Biochemist: One arginine stands out at this site: it sits in a loop, while the other contact residues lie on helices. The target is the Type I restriction enzyme HindI endonuclease subunit-like C-terminal domain-containing protein, possibly just one domain of it, and we start from a 92-residue minibinder.

Target: MRQASERGEALGLSDDEVAFYDALETNDSAVKVLGDEALRAIARELVATVRANVTIDWTVRENVRAQLRVLVKRILRKHGYPPDKQEKATRTVLEQAEMLSEQWAAA

Starting binder: SGRAFRILRGYLEELLRRVQGRDYTNRSLAEIARRMARVVRQALRTANEPDADTLRDILELVQIFLAQLADPDHDPTPEELEHSVRTMMSYV

Co-folded model of the target and the binder:
Amino acid sequence: MRQASERGEALGLSDDEVAFYDALETNDSAVKVLGDEALRAIARELVATVRANVTIDWTVRENVRAQLRVLVKRILRKHGYPPDKQEKATRTVLEQAEMLSEQWAAA
Amino acid sequence: SGRAFRILRGYLEELLRRVQGRDYTNRSLAEIARRMARVVRQALRTANEPDADTLRDILELVQIFLAQLADPDHDPTPEELEHSVRTMMSYV
């Protein structure tokens, strides 16, 4: 049985939310521009959006993956993510979503 | 842009009715979706931000929906189609 990480408790985020927060934090200029609170809000909305929009087999269905890409781009844009970093961040989020969905299917 | 969004909403409501009522073929849904794409492209010729961003997202979702309907390897279930339609509705 998995427990919440110390990092998740420090940030007030679930393990899944921390995964998105950390994946996006690697964009150092985005953290400086957005601030910690906005990045936490993005991470929470990403988890909610991924859970609402993926099925067990989404990684093999191009249409579901493509729909998720559009939704992720909107989330990043809504929260003011730097335009010049949005394409890379979208790719990072989709890769992280794939990893998380595999964990959910294995559980 | 208000007129374009109203027209799109009408098409989306029709798609939802057909899917929920199981009263469709993939071809019939695609015909409606192609009309939606034409409305969106026309609206984009004169749209300003933020409407233009929303319309581009809708166009992308409509194109994804058309690809879903035409997928030779997977025939979408009514539940999958309803999800796609509701995703597009969230933009209108």

Structural biologist: That arginine is target R61. The binder's helices 3 and 4 face a surface where V70 and L71 lie among polar and positively charged side chains. Every structure and change in binding here is computed, not measured. Each mutant is made from the best design so far, which we call the template.

Biochemist: True or false: compared with the starting template, L12V with S90T changes predicted binding very little.

Structural biologist: False; predicted binding improves, and this becomes the template. On binder helix 4, S90 only grazes target R74, whereas T90 forms hydrogen bonds with it, including through the backbone. Position 12, on helix 1, makes no steady target contact either way. T90 is the likelier cause, but neither mutation is tested alone.

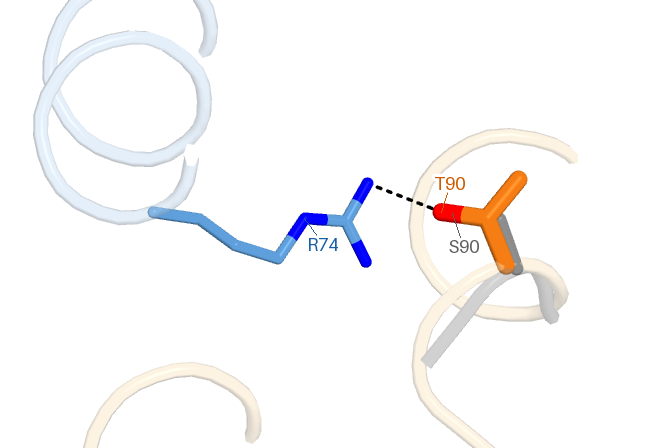
S90T beside target R74, with the old side chain gray, the new one orange and target residues blue. In every panel, a dashed line is a polar contact in that particular model; some don't hold up in repeat predictions, and the text doesn't count them.

Biochemist: If we swap in Q68D, is the binder expected to hold on any differently?

Structural biologist: Yes, it is predicted to lose hold, so Q68 stays. This helix 3 glutamine rests against target N63. Aspartate keeps that contact, adding a hydrogen bond to it and a salt bridge to target R61, while binder D53 loses its bridge to target R77. The contacts don't clearly explain the decline.

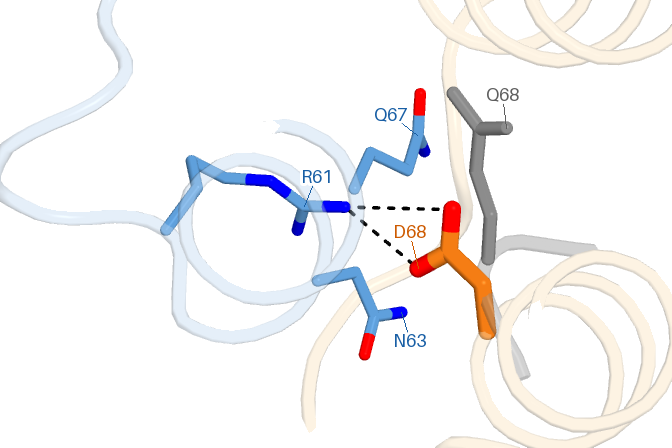
Q68D with target R61, N63 and Q67.

Biochemist: Classify predicted binding with Y91F: increased, decreased or unchanged.

Structural biologist: Increased, and F91 joins the template. The helix 4 tyrosine lies against target L71 and R74, hydrogen bonding to the latter. Phenylalanine gives up that bond but also reaches target V70, suggesting that a wholly nonpolar ring suits this patch. The gain comes despite binder H74 losing contact with target R61.

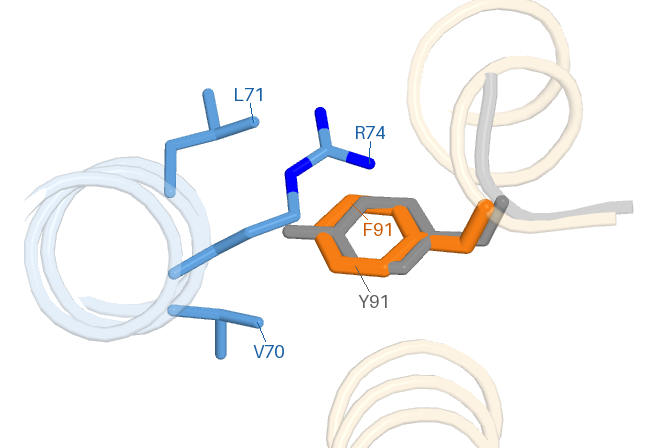
Y91F with target V70, L71 and R74.

Biochemist: True or false: E80K makes little difference to predicted binding.

Structural biologist: False; it deteriorates sharply, and we keep E80. This helix 4 glutamate forms a salt bridge with target R61, while lysine finds no steady partner. Placing a positive charge near that arginine probably hurts, and a new bridge from binder E60 to target R69 doesn't compensate.

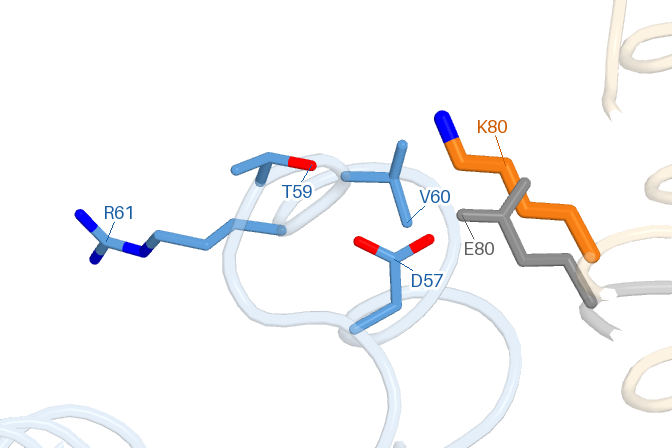
E80K with target D57, T59, V60 and R61.

Biochemist: Does E60W alter the modelled grip?

Structural biologist: Yes, it weakens, so the template stands. On helix 3, E60 lies against target V70 and pairs with target K73. Tryptophan loses the salt bridge and hardly reaches V70, so its bulky ring seems a poor fit here.

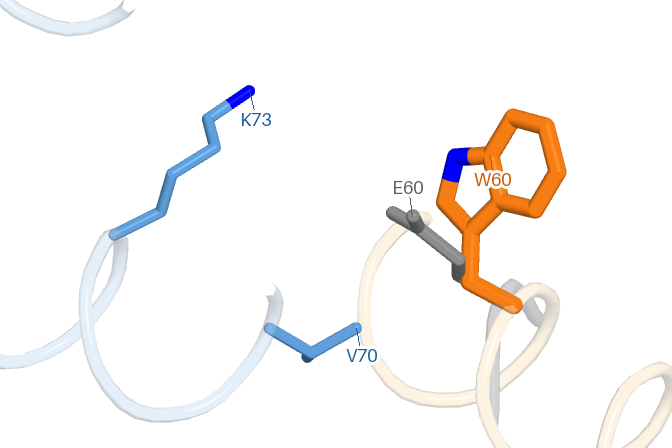
E60W with target V70 and K73.

Biochemist: How would you classify the predicted effect of D53Y?

Structural biologist: About unchanged, and it isn't adopted. Tyrosine still leans on target R77 from helix 3, but without aspartate's salt bridge. Binder E60 gains a bridge to target R69, and binder H74 a hydrogen bond to target R61. Either these compensate or the original bridge contributes little.

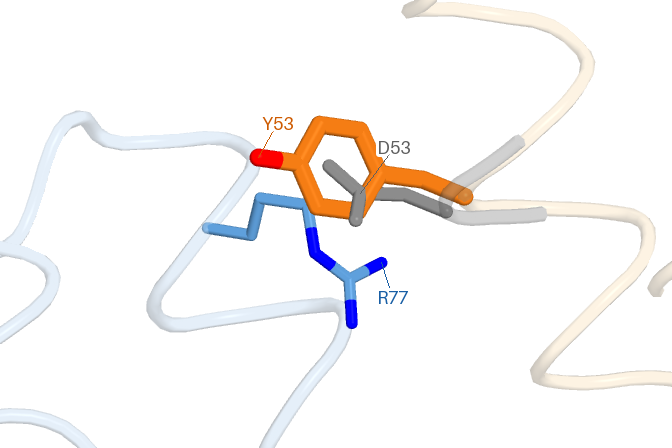
D53Y with target R77.

Biochemist: True or false: predicted binding is much the same with L61E.

Structural biologist: False; it falls steeply, and L61 remains. The helix 3 leucine sits against target Q67 and V70. With glutamate, no reliable bound arrangement emerges, so I can't describe new contacts. Burying a charge against valine is a plausible cost.

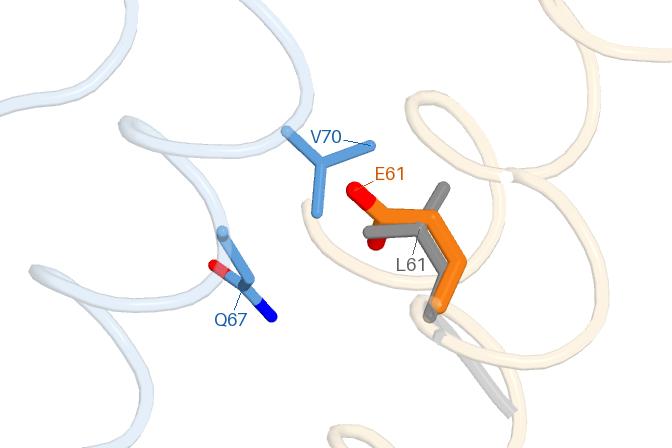
L61E with target Q67 and V70.

Biochemist: With I64K swapped in, should we expect a different hold?

Structural biologist: Yes, a far weaker one is predicted, so we retain I64. From helix 3, it nestles against target N63, A66 and Q67. The lysine mutant cannot be placed on the target with confidence. Presumably a long, charged chain replaces that compact nonpolar packing badly.

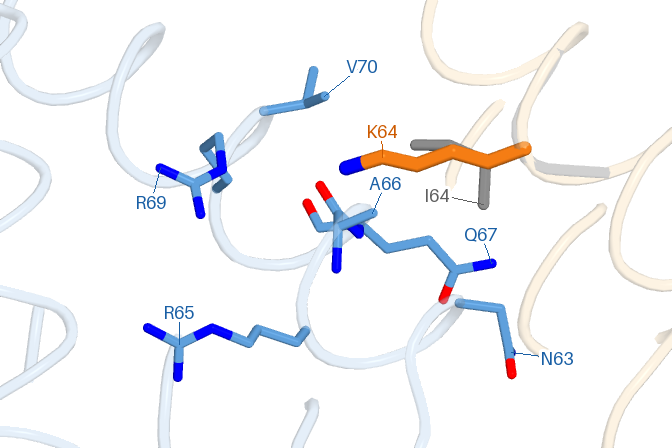
I64K laid onto the earlier design's pose, with target N63, R65, A66, Q67, R69 and V70.

Biochemist: Is computed binding increased, decreased or unchanged by D57E?

Structural biologist: Greatly decreased, so D57 stays. On helix 3, aspartate touches target V70 and forms a salt bridge with target R77. Glutamate keeps both and touches target R74 too, so the contacts don't account for the loss. Perhaps the extra methylene is hard to accommodate.

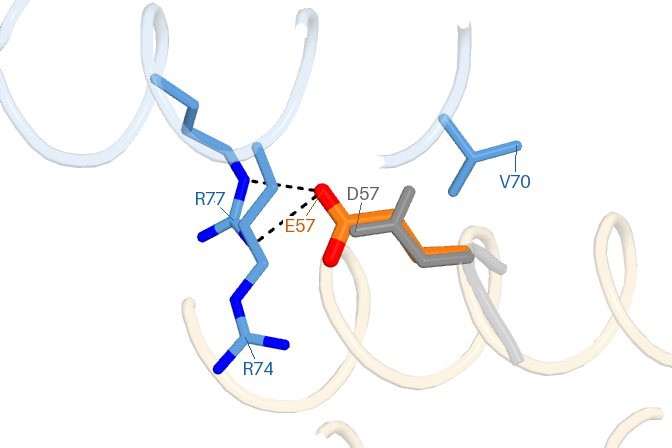
D57E with target V70, R74 and R77.

Biochemist: True or false: H83E leaves predicted binding close to the template's.

Structural biologist: False; it worsens, and we keep H83. The helix 4 histidine rests on target N53 and hydrogen bonds to it. Glutamate pairs with target R61 instead, while binder E80 packs closer to R61 and binder E60 bridges to target R69. These gains apparently cannot replace histidine's fit with N53.

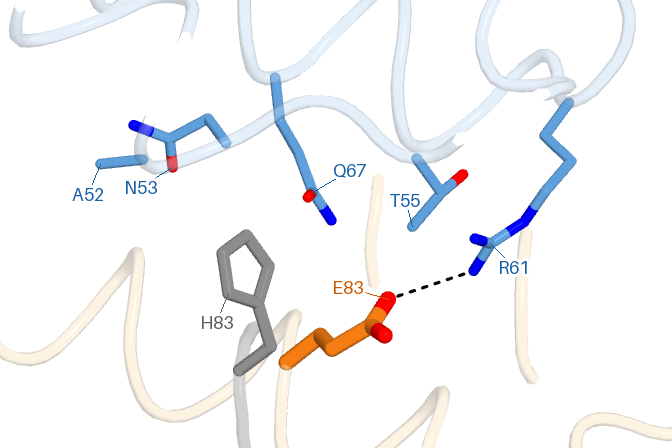
H83E with target A52, N53, T55, R61 and Q67.

Biochemist: Would the modelled binder hold on differently with I64R?

Structural biologist: Yes, its predicted hold is much poorer, and the template is unchanged. Isoleucine's packing against target N63, A66 and Q67 gives way to an uncertain arrangement, as with lysine. Both results suggest that long, positive side chains don't belong here.

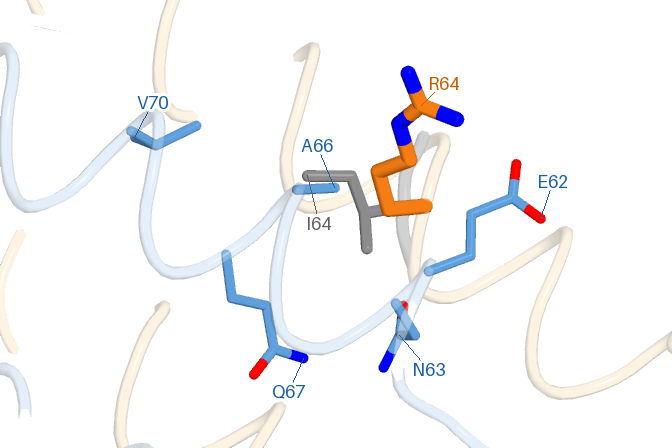
I64R with target E62, N63, A66, Q67 and V70.

Biochemist: Classify what T87I does to predicted binding.

Structural biologist: It increases, and I87 enters the template. On helix 4, threonine touches target L71; isoleucine covers both L71 and Q67. It keeps the branched shape while replacing a hydroxyl with more hydrocarbon, which likely suits the neighbouring leucine. Binder H74 also hydrogen bonds to target R61 again.

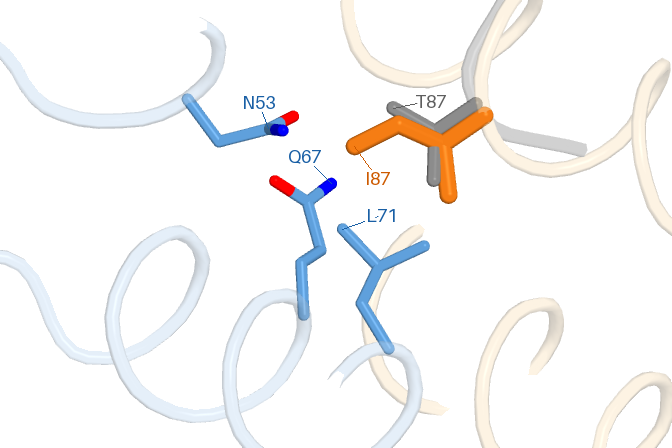
T87I with target N53, Q67 and L71.

Biochemist: True or false: S84A with F91V barely shifts predicted binding.

Structural biologist: False; it drops heavily, and neither is kept. On helix 4, alanine loses serine's hydrogen bond to target Q67. Valine retains the ring's contact with target R74 but misses V70 and L71. Binder T90 also loses its hydrogen bonds to R74, although binder D57 gains a salt bridge there. Either mutation, or both, could be responsible.

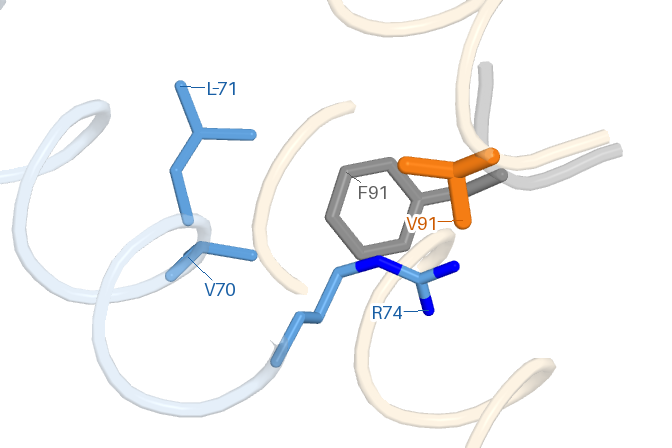
F91V with target V70, L71 and R74.

Biochemist: If we bring in E60Q and E80P together, does the predicted hold change?

Structural biologist: Not really, so the template stays. Glutamine keeps contact with target V70 but loses the salt bridges to target R69 and K73. Proline loses the bridge to target R61, and binder H74's hydrogen bond to it disappears too. Unless the mutations offset each other, these bridges look dispensable. That suggests E80K suffers from added positive charge, and E60W from poor fit.

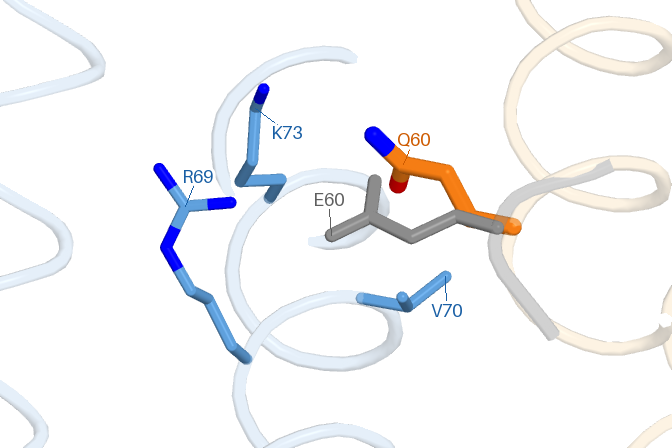
E60Q with target R69, V70 and K73.

Biochemist: Increased, decreased or unchanged: what is predicted for D53N?

Structural biologist: Essentially unchanged, and D53 remains. Asparagine preserves the contact with target R77 without the salt bridge. As with tyrosine, the charge seems optional.

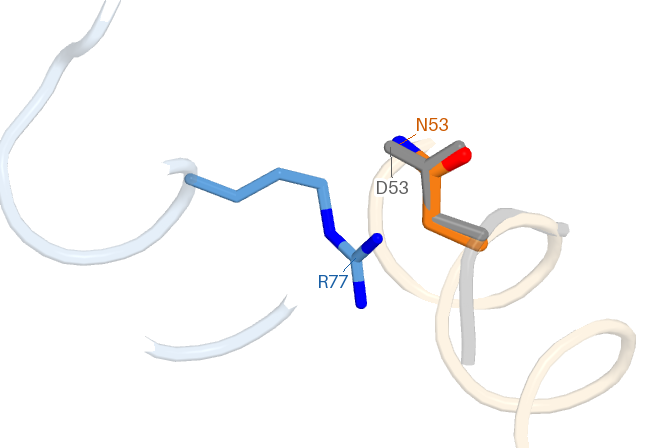
D53N with target R77.

Biochemist: True or false: N26H with D53N has little effect on predicted binding.

Structural biologist: True, and neither is carried forward. Position 26, on binder helix 2, has no steady target contact before or after. Binder N53 again touches target R77 without a salt bridge, matching the single mutation.

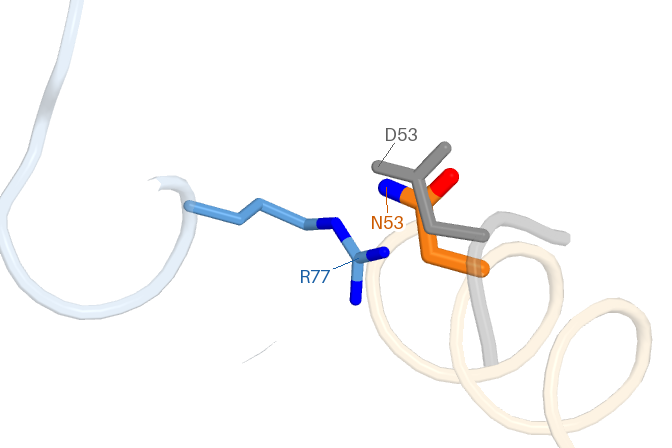
D53N, from the double mutant, with target R77.

Biochemist: Is the binder expected to grip differently with H83L?

Structural biologist: Yes, far more weakly in the prediction, so H83 stays. Leucine touches target N53, I56 and V64 but cannot hydrogen bond to N53. Binder E60 also loses its bridge to target K73, and binder T90 a hydrogen bond to target R74. Both replacements at 83 lose the N53 bond, which suggests it matters more than extra packing.

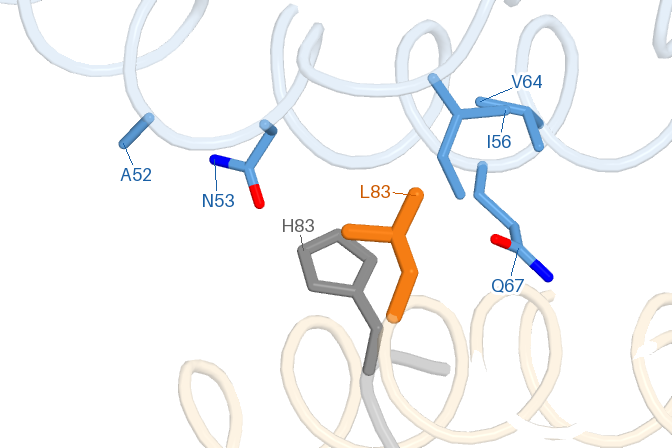
H83L with target A52, N53, I56, V64 and Q67.

Biochemist: Classify the computed effect of S84E on binding.

Structural biologist: Strongly decreased, and we keep S84. Glutamate loses serine's hydrogen bond to target Q67 and only brushes N63 and Q67. Binder Q68 loses contact with target N63, and binder H74 its bond to target R61. A small hydroxyl seems to fit here, consistent with the S84A double mutant.

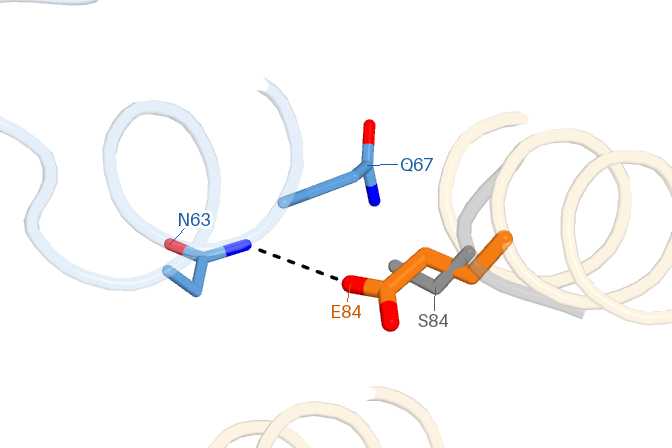
S84E with target N63 and Q67.

Biochemist: Which design comes out best overall?

Structural biologist: The template carrying L12V, T87I, S90T and Y91F. It is predicted to bind far better than the start, with a confidently modelled interface.

Final binder: SGRAFRILRGYVEELLRRVQGRDYTNRSLAEIARRMARVVRQALRTANEPDADTLRDILELVQIFLAQLADPDHDPTPEELEHSVRIMMTFV

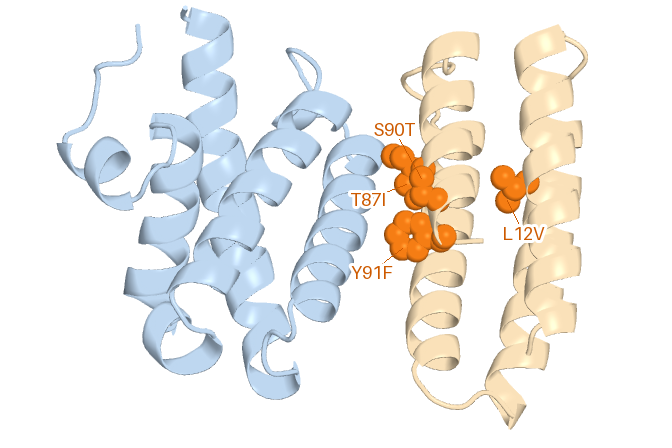
The final complex, with the target pale blue, the binder pale orange and side chains that differ from the start as orange spheres.

Biochemist: So what does this target want from a binder?

Structural biologist: The predictions favor a nonpolar core: binder L61 and I64 against the target stretch from N63 to V70, I87 against target Q67 and L71, and the F91 ring across target V70, L71 and R74. Around it, they favor specific polar fits: binder H83 with target N53, S84 with target Q67, the short D57 with target R77, Q68 beside target N63, and probably T90 with target R74.

Binder position 53 tolerates losing its charge, as do 60 and 80 when changed together. The predictions argue against burying glutamate at 61, placing positive charges at 64 or 80, putting tryptophan at 60, or lengthening 57 and 84 to glutamate. Although the site is rich in arginine, they give no reason to add acids freely: fit appears to matter more than extra salt bridges.